# Reading an antibody interface on a small bacterial domain

A binder for this site has to solve two problems at once. The target offers greasy patches that reward nonpolar and aromatic side chains, but they are threaded with positive and negative charges, often next to each other. A side chain that suits one neighbor may offend the next.

The target is a DUF5659 domain-containing protein from Bacteria, and the binder is an antibody Fv, a heavy-chain and a light-chain variable domain. Structures and outcomes alike are computed, not measured: a model generated each interface, and scoring it gave the predicted effect on binding.

Target sequence: MIWKKSDIKYARKINLVIILKKLGYSLRKLDNDNYLVDKFASVIVKENYWFCKTTKKAGNAIDFFVKFERKTFMEAMDILLK

Starting binder: VH: QVQLVQSGAEVKKPGSSVKVSCKASGGTIIYSEISWVRQAPGQGLEWMGWIIPIMGTTNYAQKFQGRVIITADESSNTAYMELNSLKSEDTAVYYCAKRSGGSRRSRGSSSGGSLGIWGQGTMVTVSS VL: DIVLTQTPLSLPVSLGDQASISCRSSQSVKDFFGTDHFHWYLQKPGQSPKLLIYKASNRFSGVPDRFSGSGSGTDFTLKISRVEAEDLGVYFCSQRGGMNPITFGAGTKLELK

Structure prediction before any mutation:
């Protein structure tokens, strides 16, 4: 599968909260539509992005699966766009 | 199927910079995670950072943050690692390596972040 | 960072011996789905490292079945059932933690007595 730059741009904006709920992650709602991801404890998600309190890094929905679930780029795209 | 061929050995003075290239053939690397790993003479392996070219996203080891710049050029199918402010301790063989997996066959399954394809290595000698 | 501790650092053998190399991780390398992101590499003299075992127990393409990996979470073992001359070199364990950078063990040199 060849992904176009437009597909990547779209995938970066996908609502990460919705996808994580769909996949069965346990989320705890916080203030201002932030959610704590119970599996990781230090990871907060909002809309299409996340940030990790222990590493102080942030990223988009693609980055979440690459960094926390050790997915390849192609696997992350499949999760987000299939 | 993918092969990684690195640029040739370099001799550098302290305080200078080096830029090592890693050209891929037999397939595009723009979707791949490309890591740079170095090995000082008689020593172990030390990960420096990775890039995913299509995203432009990089991740650097804290030890190299501020000194290393990893880039990629889509048109030449080449990744680059630049290390600045060289010291004698930077004398090492520098490898590029491609993460295994990530094909369309790997739905939800992966190589676990293993580095399946390695370049031949580039010796960088920093001598005073 | 996740520290990987290999033992032993040097392993003298005779050809035909069994060999066993251990690697302990300072933190679990297991993902959400229970998969261990833990790998073994061999570096022969004068060569680049080569992947042997990925995800703790899976042999990479072309790796002989005398190599086996086992373990889970924090404790991992590489075994060679019958050492051949081509197996000599330095073995590295490695992990890619979700939140942590890639790290390697210090290496185990498999060498002739």
């Amino acid at each position: 599968m060849i992904w176009k730059k437009s597909d990547i741009k779209y995938a970066r904006k996908i609502n990460l909260v919705i996808i994580l709920k769909k996949l069965g992650y346990s989320l705890r709602k916080l203030d201002n539509d932030n959610y704590l991801v119970d599996k990781f404890a230090s990871v907060i998600v909002k809309e299409n992005y996340w940030f990790c309190k222990t590493t102080k890094k942030a990223g988009n929905a693609i980055d979440f699966f690459v960094k926390f679930e050790r997915k390849t780029f192609m696997e992350a795209m499949d999760i987000l766009l299939k | 199927q993918v092969q990684l061929v690195q640029s040739g050995a370099e001799v550098k003075k302290p305080g200078s910079s080096v830029k090592v290239s890693c050209k891929a053939s037999g397939g595009t690397i723009i979707y791949s995670e490309i890591s740079w790993v170095r090995q000082a003479p008689g020593q172990g392996l030390e990960w420096m950072g990775w890039i995913i070219p299509i995203m432009g996203t990089t991740n650097y080891a804290q030890k190299f943050q501020g000194r290393v710049i990893i880039t990629a050029d889509e048109s030449s199918n080449t990744a680059y690692m630049e290390l600045n402010s060289l010291k004698s301790e930077d004398t090492a063989v520098y490898y590029c390596a491609k993460r295994s997996g990530g094909s369309r066959r790997s739905r939800g399954s992966s190589s676990g972040g293993s580095l399946g394809i390695w370049g031949q290595g580039t010796m960088v000698t920093v001598s005073s | 960072d996740i520290v990987l501790t290999q033992t032993p650092l040097s392993l003298p053998v005779s050809l035909g011996d069994q060999a066993s190399i251990s690697c302990r991780s300072s933190q679990s390398v297991k993902d959400f789905f229970g998969t261990d992101h833990f790998h073994w590499y061999l570096q022969k003299p004068g060569q680049s490292p080569k992947l042997l075992i990925y995800k703790a127990s899976n042999r990479f393409s072309g790796v002989p079945d005398r190599f086996s990996g086992s373990g889970s979470g924090t404790d991992f073992t590489l075994k060679i059932s019958r050492v051949e001359a081509e197996d000599l070199g330095v073995y590295f364990c490695s992990q890619r933690g979700g939140m942590n950078p890639i790290t390697f063990g210090a290496g185990t040199k498999l060498e002739l007595k």

Residues are numbered sequentially along each chain. On the target, I8, I62, V66, F68 and F73 supply nonpolar surface, while K67, R70 and K71 lie close to D63, E69 and E75. At the start, heavy-chain Y31, I54 and M55 cover much of the greasy part, and the light chain works mostly around Y25, K39, E69 and R70. Each step below is compared with the current lead, the best design so far.

## Heavy-chain N to Y at 59, light-chain F to E at 32

Heavy-chain N59, in the second loop, has no steady target contact. Light-chain F32, in the first loop, packs against target Y25 and K39. The first mutation adds an aromatic ring; the second swaps one for a negative charge.

The predicted affinity flag reads down, and the current lead stays. The model gives no reliable picture of the new contacts. Glutamate cannot offer Y25 an aromatic face, which may contribute, but the two mutations are not separated.

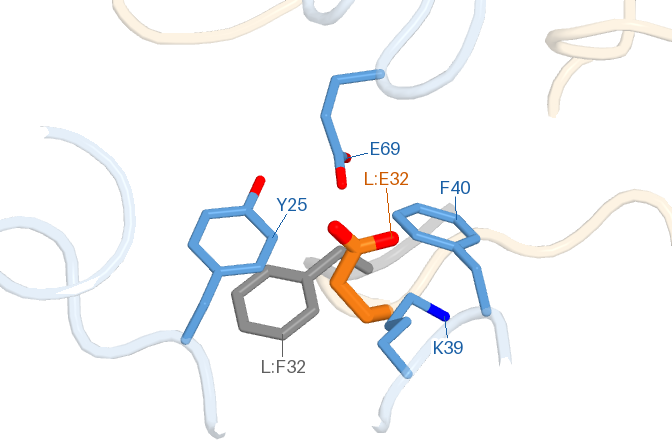
Light-chain F to E at position 32 near target Y25, K39, F40 and E69, with the old side chain gray, the new one orange and target residues blue; the variant is laid onto the earlier design's pose. Here and below, any dashes link polar atoms that lie close in one sampled model; the discussion ignores those that don't recur across predictions.

## Heavy-chain N to A at 59 and S to A at 106, light-chain D to S at 31

Heavy-chain N59 again starts without a steady contact, and S106, in the third loop, only grazes target E75. Light-chain D31 sits near target E69, a pairing of like charges.

With these three mutations installed, the model expects an inferior binder, so none is kept. Removing a negative charge beside E69 might have seemed helpful, yet the prediction goes the other way. With no dependable pose, the contacts cannot say why.

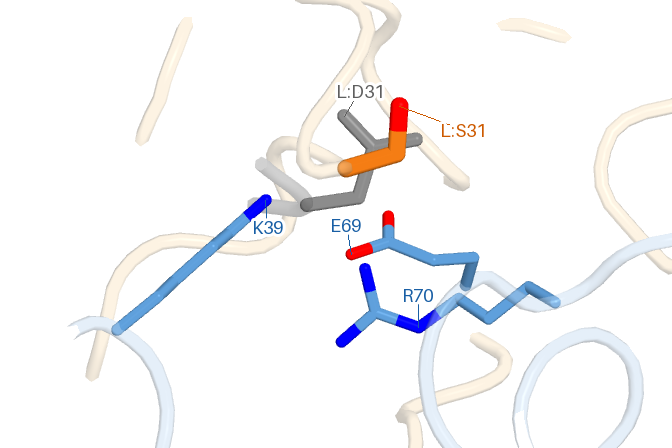
Light-chain D to S at position 31, with target K39, E69 and R70.

## Heavy-chain Y to W at 31 and R to W at 99

Heavy-chain Y31, in the first loop, packs on target I2, F73 and M74, and its side chain hydrogen-bonds to the backbone of W3. R99, in the third loop, packs on T72 and reaches the backbones of R70 and K71.

After this pair, the binder is predicted to hold the target about as tightly as the current lead does; the lead is unchanged. W31 packs on I2, W3, K4, I8 and F73, while W99 keeps only T72. Broader nonpolar contact may offset the lost hydrogen bonds.

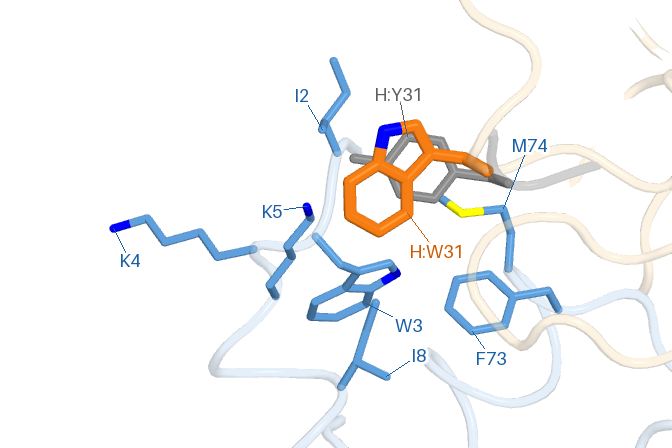
Heavy-chain Y to W at position 31, with target I2, W3, K4, K5, I8, F73 and M74.

## Heavy-chain T to D at 57 and R to Q at 99

Heavy-chain T57, in the second loop, makes only slight contact with target D63. R99 still has its packing on T72 and its hydrogen bonds to the backbones of R70 and K71.

The two mutations make predicted binding stronger, and both carry forward. D57 forms a salt bridge with K67, although it also sits near the like-charged D63. Q99 keeps the T72 packing. Elsewhere, light-chain K55 gains a salt bridge with E75. Opposite charge at K67 is a plausible source of the gain, but R99Q arrived with it.

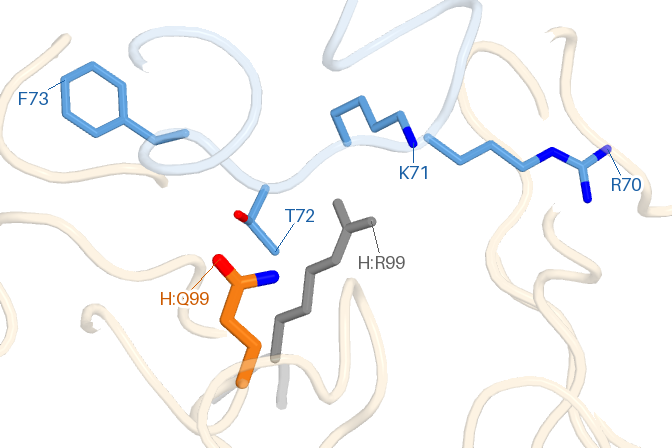
Heavy-chain R to Q at position 99, with target R70, K71, T72 and F73.

## Light-chain V to I at 29 and D to E at 31

Both residues sit in the first light-chain loop. The backbone of V29 hydrogen-bonds to target R70. D31 now packs on E69 despite the like charge and forms a salt bridge with K71.

For the binder carrying this pair, association with the target is predicted to be strongly disfavored relative to the current lead, which stays. No trustworthy pose emerges. Glutamate preserves the charge of aspartate but is longer, so size may matter here; the isoleucine could equally be at fault.

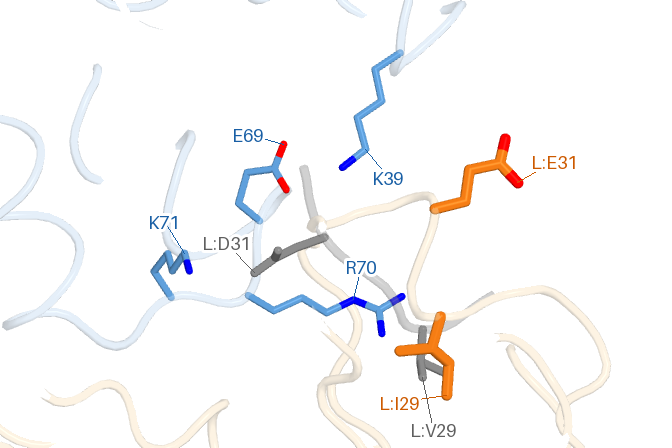
Light-chain D to E at position 31 and V to I at position 29 near target K39, E69, R70 and K71, with the variant laid onto the earlier design's pose.

## Light-chain H to Y at 37 and G to S at 97

Light-chain H37, in the first loop, packs on target R70. G97, in the third loop, lightly touches the same arginine.

If this pair is engineered in, the target is expected to find the binder a much looser partner. Neither mutation is kept. The new interface is not resolved with confidence. Both replacements are larger than the originals, so crowding around R70 is possible, but the contacts cannot establish it.

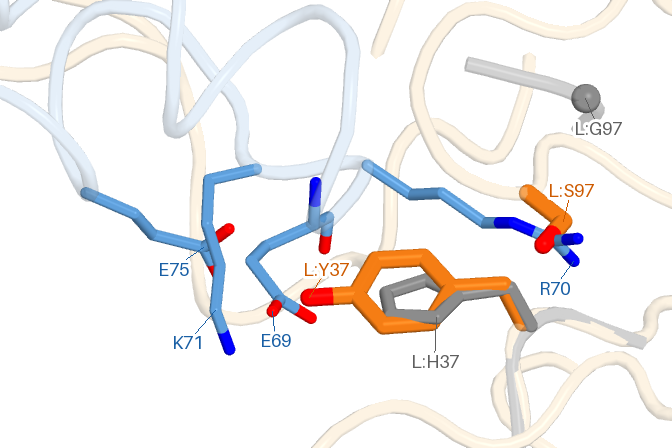
Light-chain H to Y at position 37 and G to S at position 97 near target E69, R70, K71 and E75, with the variant laid onto the earlier design's pose.

## Light-chain F to W at 32 and G to L at 98

Light-chain F32 packs on target L23, G24, Y25 and K39, and its backbone hydrogen-bonds to E69. G98, in the third loop, brushes V66, K67 and R70.

The predicted affinity flag reads flat, and the lead does not change. W32 keeps all of these contacts except L23, and L98 packs on F68. Meanwhile, heavy-chain D57 loses its salt bridge with K67. One aromatic ring appears able to stand in for another at position 32.

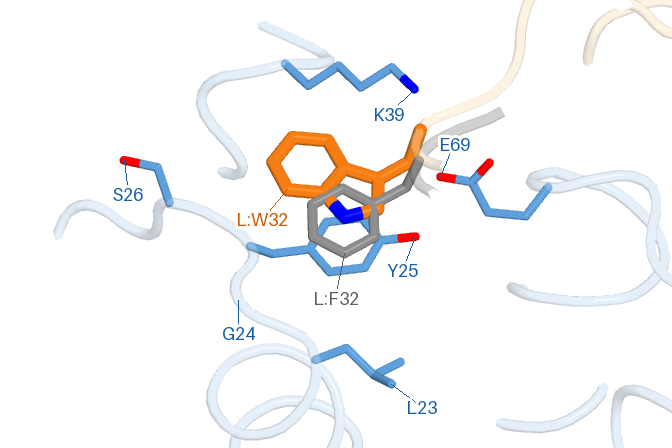
Light-chain F to W at position 32, with target L23, G24, Y25, S26, K39 and E69.

## Heavy-chain Y to Q at 31 and S to Y at 32

These neighbors sit in the first heavy-chain loop. Y31 packs on target I2, W3, F73 and M74, and its side chain hydrogen-bonds to the backbone of W3. S32 has no steady contact.

With both mutations installed, the model expects a superior binder, and both are kept. Q31 retains every contact listed for Y31, while Y32 lightly touches M74. Light-chain Q95 also gains a hydrogen bond to R70. Position 31 seems not to need an aromatic ring, though the gain cannot be assigned to either mutation.

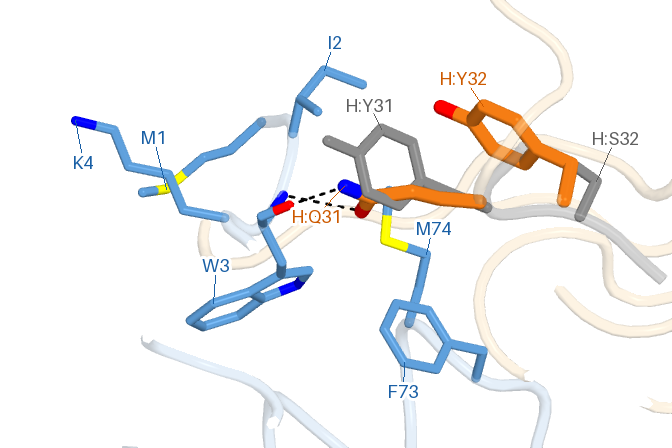
Heavy-chain Y to Q at position 31 and S to Y at position 32, with target M1, I2, W3, K4, F73 and M74.

## Heavy-chain Q to L at 31 and M to F at 55, light-chain V to Q at 29

Heavy-chain Q31 holds the contacts just described. M55, in the second loop, packs on target I62 and F73. Light-chain V29 packs on R70.

After these mutations, the binder is predicted to hold the target far more loosely than the current lead does, so all three are dropped. The new pose is unreliable. Leucine cannot hydrogen-bond through its side chain as Q31 does to W3, a possible part of the loss, but three changes are tangled together.

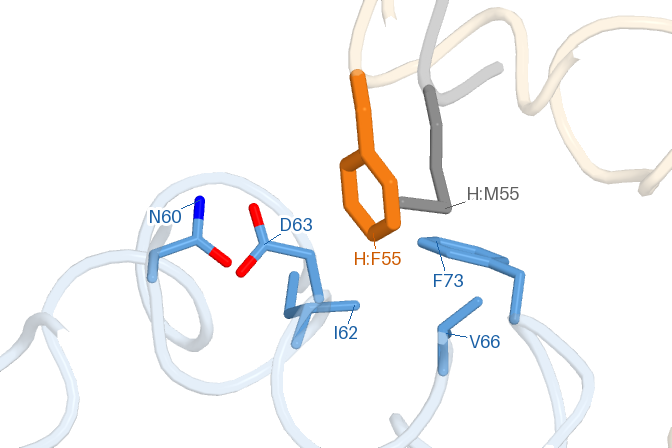
Heavy-chain M to F at position 55, with target N60, I62, D63, V66 and F73.

## Heavy-chain Q to G at 99 and S to G at 106

Both positions lie in the third heavy-chain loop. Q99 packs on target T72; S106 has no steady contact.

This pair makes predicted binding much stronger, and both glycines join the lead. G99 touches nothing steadily, and G106 only grazes D78. M55 gains packing on D63, while Q31 loses M74. These modest shifts do not explain so large a gain.

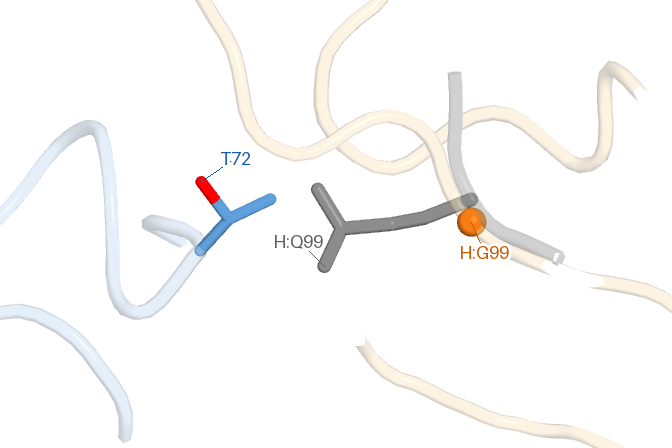
Heavy-chain Q to G at position 99, with target T72.

## Heavy-chain R to N at 104, S to T at 110 and G to R at 112

All three belong to the third heavy-chain loop. R104 packs on target W3, S110 hydrogen-bonds to E75, and G112 makes light contact with T72 and E75.

For the binder carrying this trio, association with the target is predicted to be disfavored relative to the current lead, which stands. N104 and T110 have no steady contacts. R112 packs on M74 and E75 and forms a salt bridge with D78. That opposite-charge pairing apparently does not repay the contacts lost.

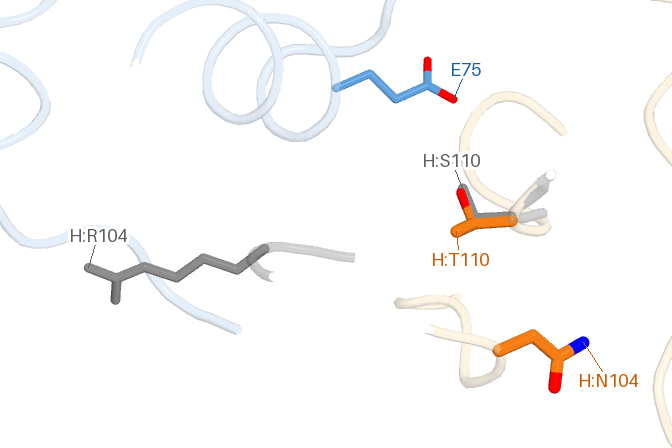
Heavy-chain R to N at position 104 and S to T at position 110 near target E75, with the old binder laid onto the new pose.

## Heavy-chain I to L at 52 and G to L at 106

Heavy-chain I52, in the second loop, lightly touches target V66 and F73. G106, in the third, grazes D78.

If this pair is engineered in, the target is expected to find the binder a looser partner, and the lead remains. L52 packs more fully on F73, and L106 grazes I2. But M55 loses packing on D63 and V66, and Q31 exchanges I2 for M1. The local gain at F73 may cost more nearby.

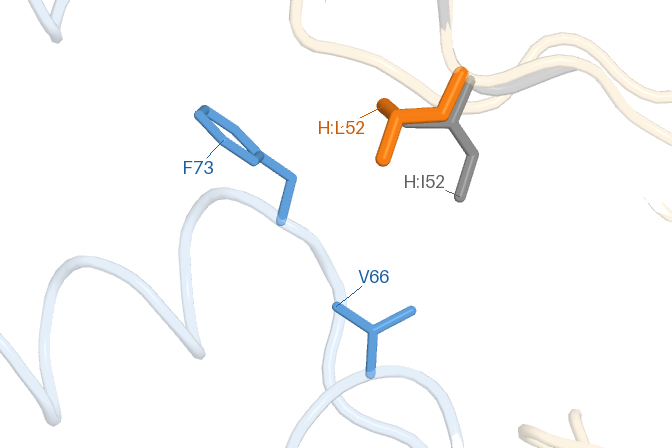
Heavy-chain I to L at position 52, with target V66 and F73.

## Heavy-chain G to N at 102, light-chain F to L at 32 and G to A at 98

Heavy-chain G102 lightly touches target T72, M74 and E75. Light-chain F32 packs on L23, G24 and Y25, with a backbone hydrogen bond to E69. G98 brushes V66, K67 and R70.

The predicted affinity flag reads sharply down, and nothing is kept. L32 packs on Y25, K39 and E69 but loses the backbone hydrogen bond, while A98 packs on F68 and R70. Leucine is greasy but not aromatic, which may matter beside Y25; the companion mutations leave that open.

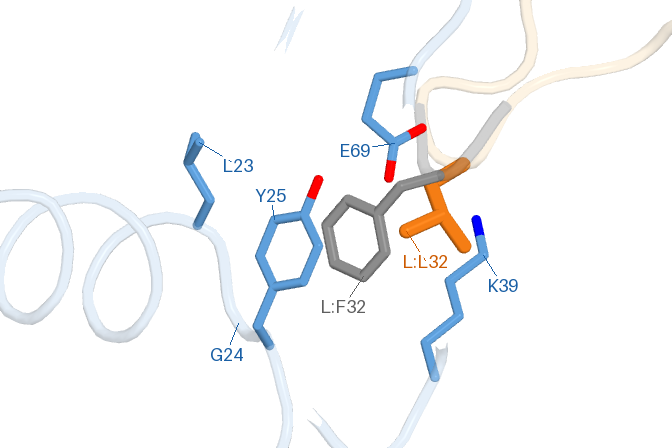
Light-chain F to L at position 32, with target L23, G24, Y25, K39 and E69.

## Heavy-chain D to P at 57 and S to A at 110

Heavy-chain D57 forms its salt bridge with target K67, and S110 hydrogen-bonds to E75.

With both mutations installed, the model expects an inferior binder, so the lead holds. Neither P57 nor A110 has a steady target contact. Proline carries no charge to pair with K67, and alanine's side chain cannot hydrogen-bond. Either loss could contribute.

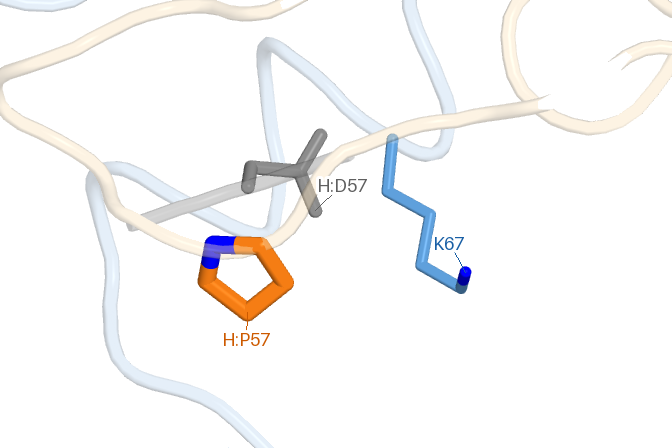
Heavy-chain D to P at position 57, with target K67.

## Light-chain V to S at 29 and R to E at 96

Light-chain V29 lightly touches target R70. R96, in the third loop, packs on R70, hydrogen-bonds to it through its backbone, and uses its side chain to reach the backbones of R70 and K71.

After this pair, the binder is predicted to hold the target far more loosely than the current lead does; both mutations are discarded. S29 gains packing and a backbone hydrogen bond at R70, but E96 keeps only its backbone hydrogen bond. Opposite charge near R70 evidently does not guarantee a better predicted interface.

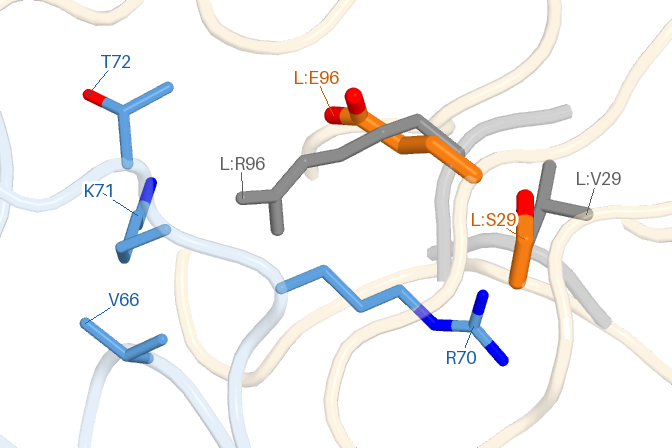
Light-chain R to E at position 96 and V to S at position 29, with target V66, R70, K71 and T72.

## Heavy-chain G to Q at 99, light-chain S to N at 28 and P to T at 101

Heavy-chain G99 has no steady contact. Light-chain S28 makes a backbone hydrogen bond to target R70, and P101, in the third loop, has no steady contact.

These mutations make predicted binding stronger, and all three carry forward. Q99 packs on T72 again. N28 only grazes R70, but the backbones of V29 and K30 now hydrogen-bond to it; R96 loses its side-chain hydrogen bonds. T101 remains without a steady contact. With gains and losses mixed, the contacts give no clear cause.

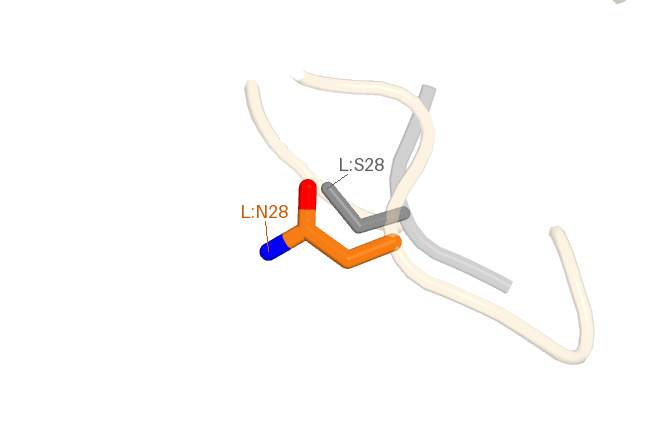
Light-chain S to N at position 28, with no target residue close enough to be drawn.

## Heavy-chain W to E at 50 and I to Y at 52

Both residues sit in the second heavy-chain loop. W50 lightly touches target V66 and K67; I52 lightly touches V66 and F73.

For the binder carrying this pair, association with the target is predicted to be strongly disfavored relative to the current lead, which is retained. No reliable pose is available. Glutamate could in principle attract K67, but it gives up tryptophan's large nonpolar surface near V66, a plausible cost.

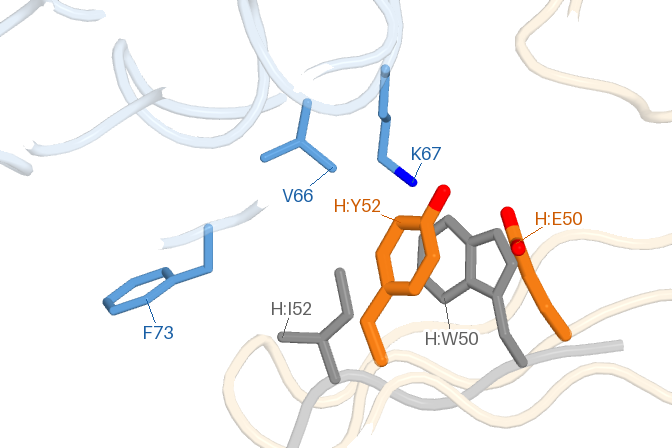
Heavy-chain I to Y at position 52 and W to E at position 50, with target V66, K67 and F73.

## Heavy-chain D to S at 57 and T to S at 58, light-chain G to P at 97

Heavy-chain D57 pairs with target K67 while sitting near D63, and T58 lightly touches K67. Light-chain G97 grazes R70.

If these mutations are engineered in, the target is expected to find the binder a much looser partner, and none is kept. S57 and S58 have no steady contacts; P97 still grazes R70. Light-chain K30 and N100 also lose backbone hydrogen bonds, to R70 and K67 respectively. Serine lacks the charge to replace D57's salt bridge, one likely contributor among several.

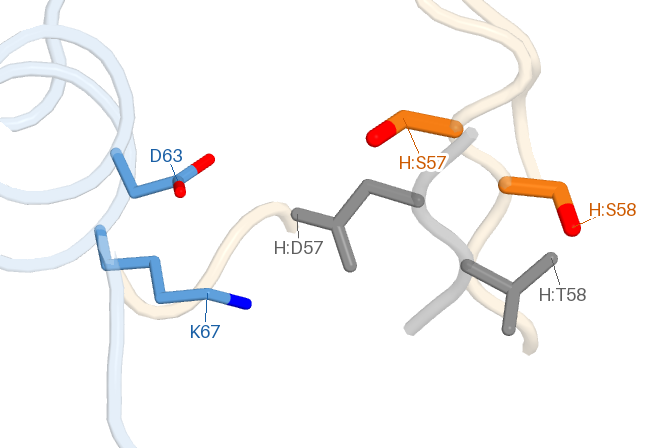
Heavy-chain D to S at position 57 and T to S at position 58, with target D63 and K67.

## The final design

The overall best is the lead established by heavy-chain G to Q at 99 with light-chain S to N at 28 and P to T at 101. It also carries heavy-chain Q31, Y32, D57 and G106, and is predicted to bind far better than the starting design.

Final binder: VH: QVQLVQSGAEVKKPGSSVKVSCKASGGTIIQYEISWVRQAPGQGLEWMGWIIPIMGDTNYAQKFQGRVIITADESSNTAYMELNSLKSEDTAVYYCAKQSGGSRRGRGSSSGGSLGIWGQGTMVTVSS VL: DIVLTQTPLSLPVSLGDQASISCRSSQNVKDFFGTDHFHWYLQKPGQSPKLLIYKASNRFSGVPDRFSGSGSGTDFTLKISRVEAEDLGVYFCSQRGGMNTITFGAGTKLELK

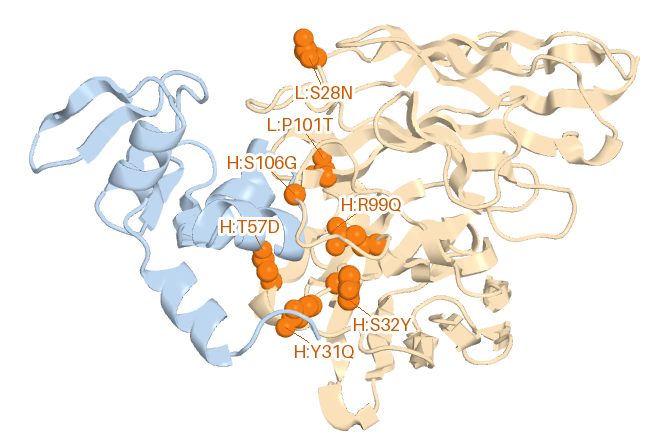
The whole final complex, with the target pale blue, the binder pale orange and side chains that differ from the start shown as orange spheres.

## What this target wants from a binder

The predictions favor a negative charge at heavy-chain position 57, facing target K67. Aspartate arrived with a gain, and replacing it with proline or serine accompanied losses, though other mutations were present each time. Nearby, M55 and I54 cover the greasy surface around I8, I62 and F73. Keeping I52 and W50 is the cautious choice, since the changes tried there fared worse in combination.

At heavy-chain position 31, glutamine combines packing with a hydrogen bond to the backbone of W3. Tryptophan was tolerated alongside another change; leucine appeared only in a much weaker combination. Serine at 110 also looks worth keeping, as both threonine and alanine coincided with losses. Position 99 is more forgiving: glutamine and glycine both appear in improved designs, so its T72 contact seems helpful at most.

On the light chain, the predictions favor an aromatic residue at 32 beside Y25, and aspartate at 31, where it can pair with K71 despite E69. R96 and H37 are best left alone near R70, and so is the small G97. Avoid choosing a residue by charge or greasiness alone: glutamate near R70 and leucine near F73 both came with weaker predicted binding. The large gain that came with glycines at heavy-chain 99 and 106 remains unexplained, a reminder that visible contacts tell only part of the story.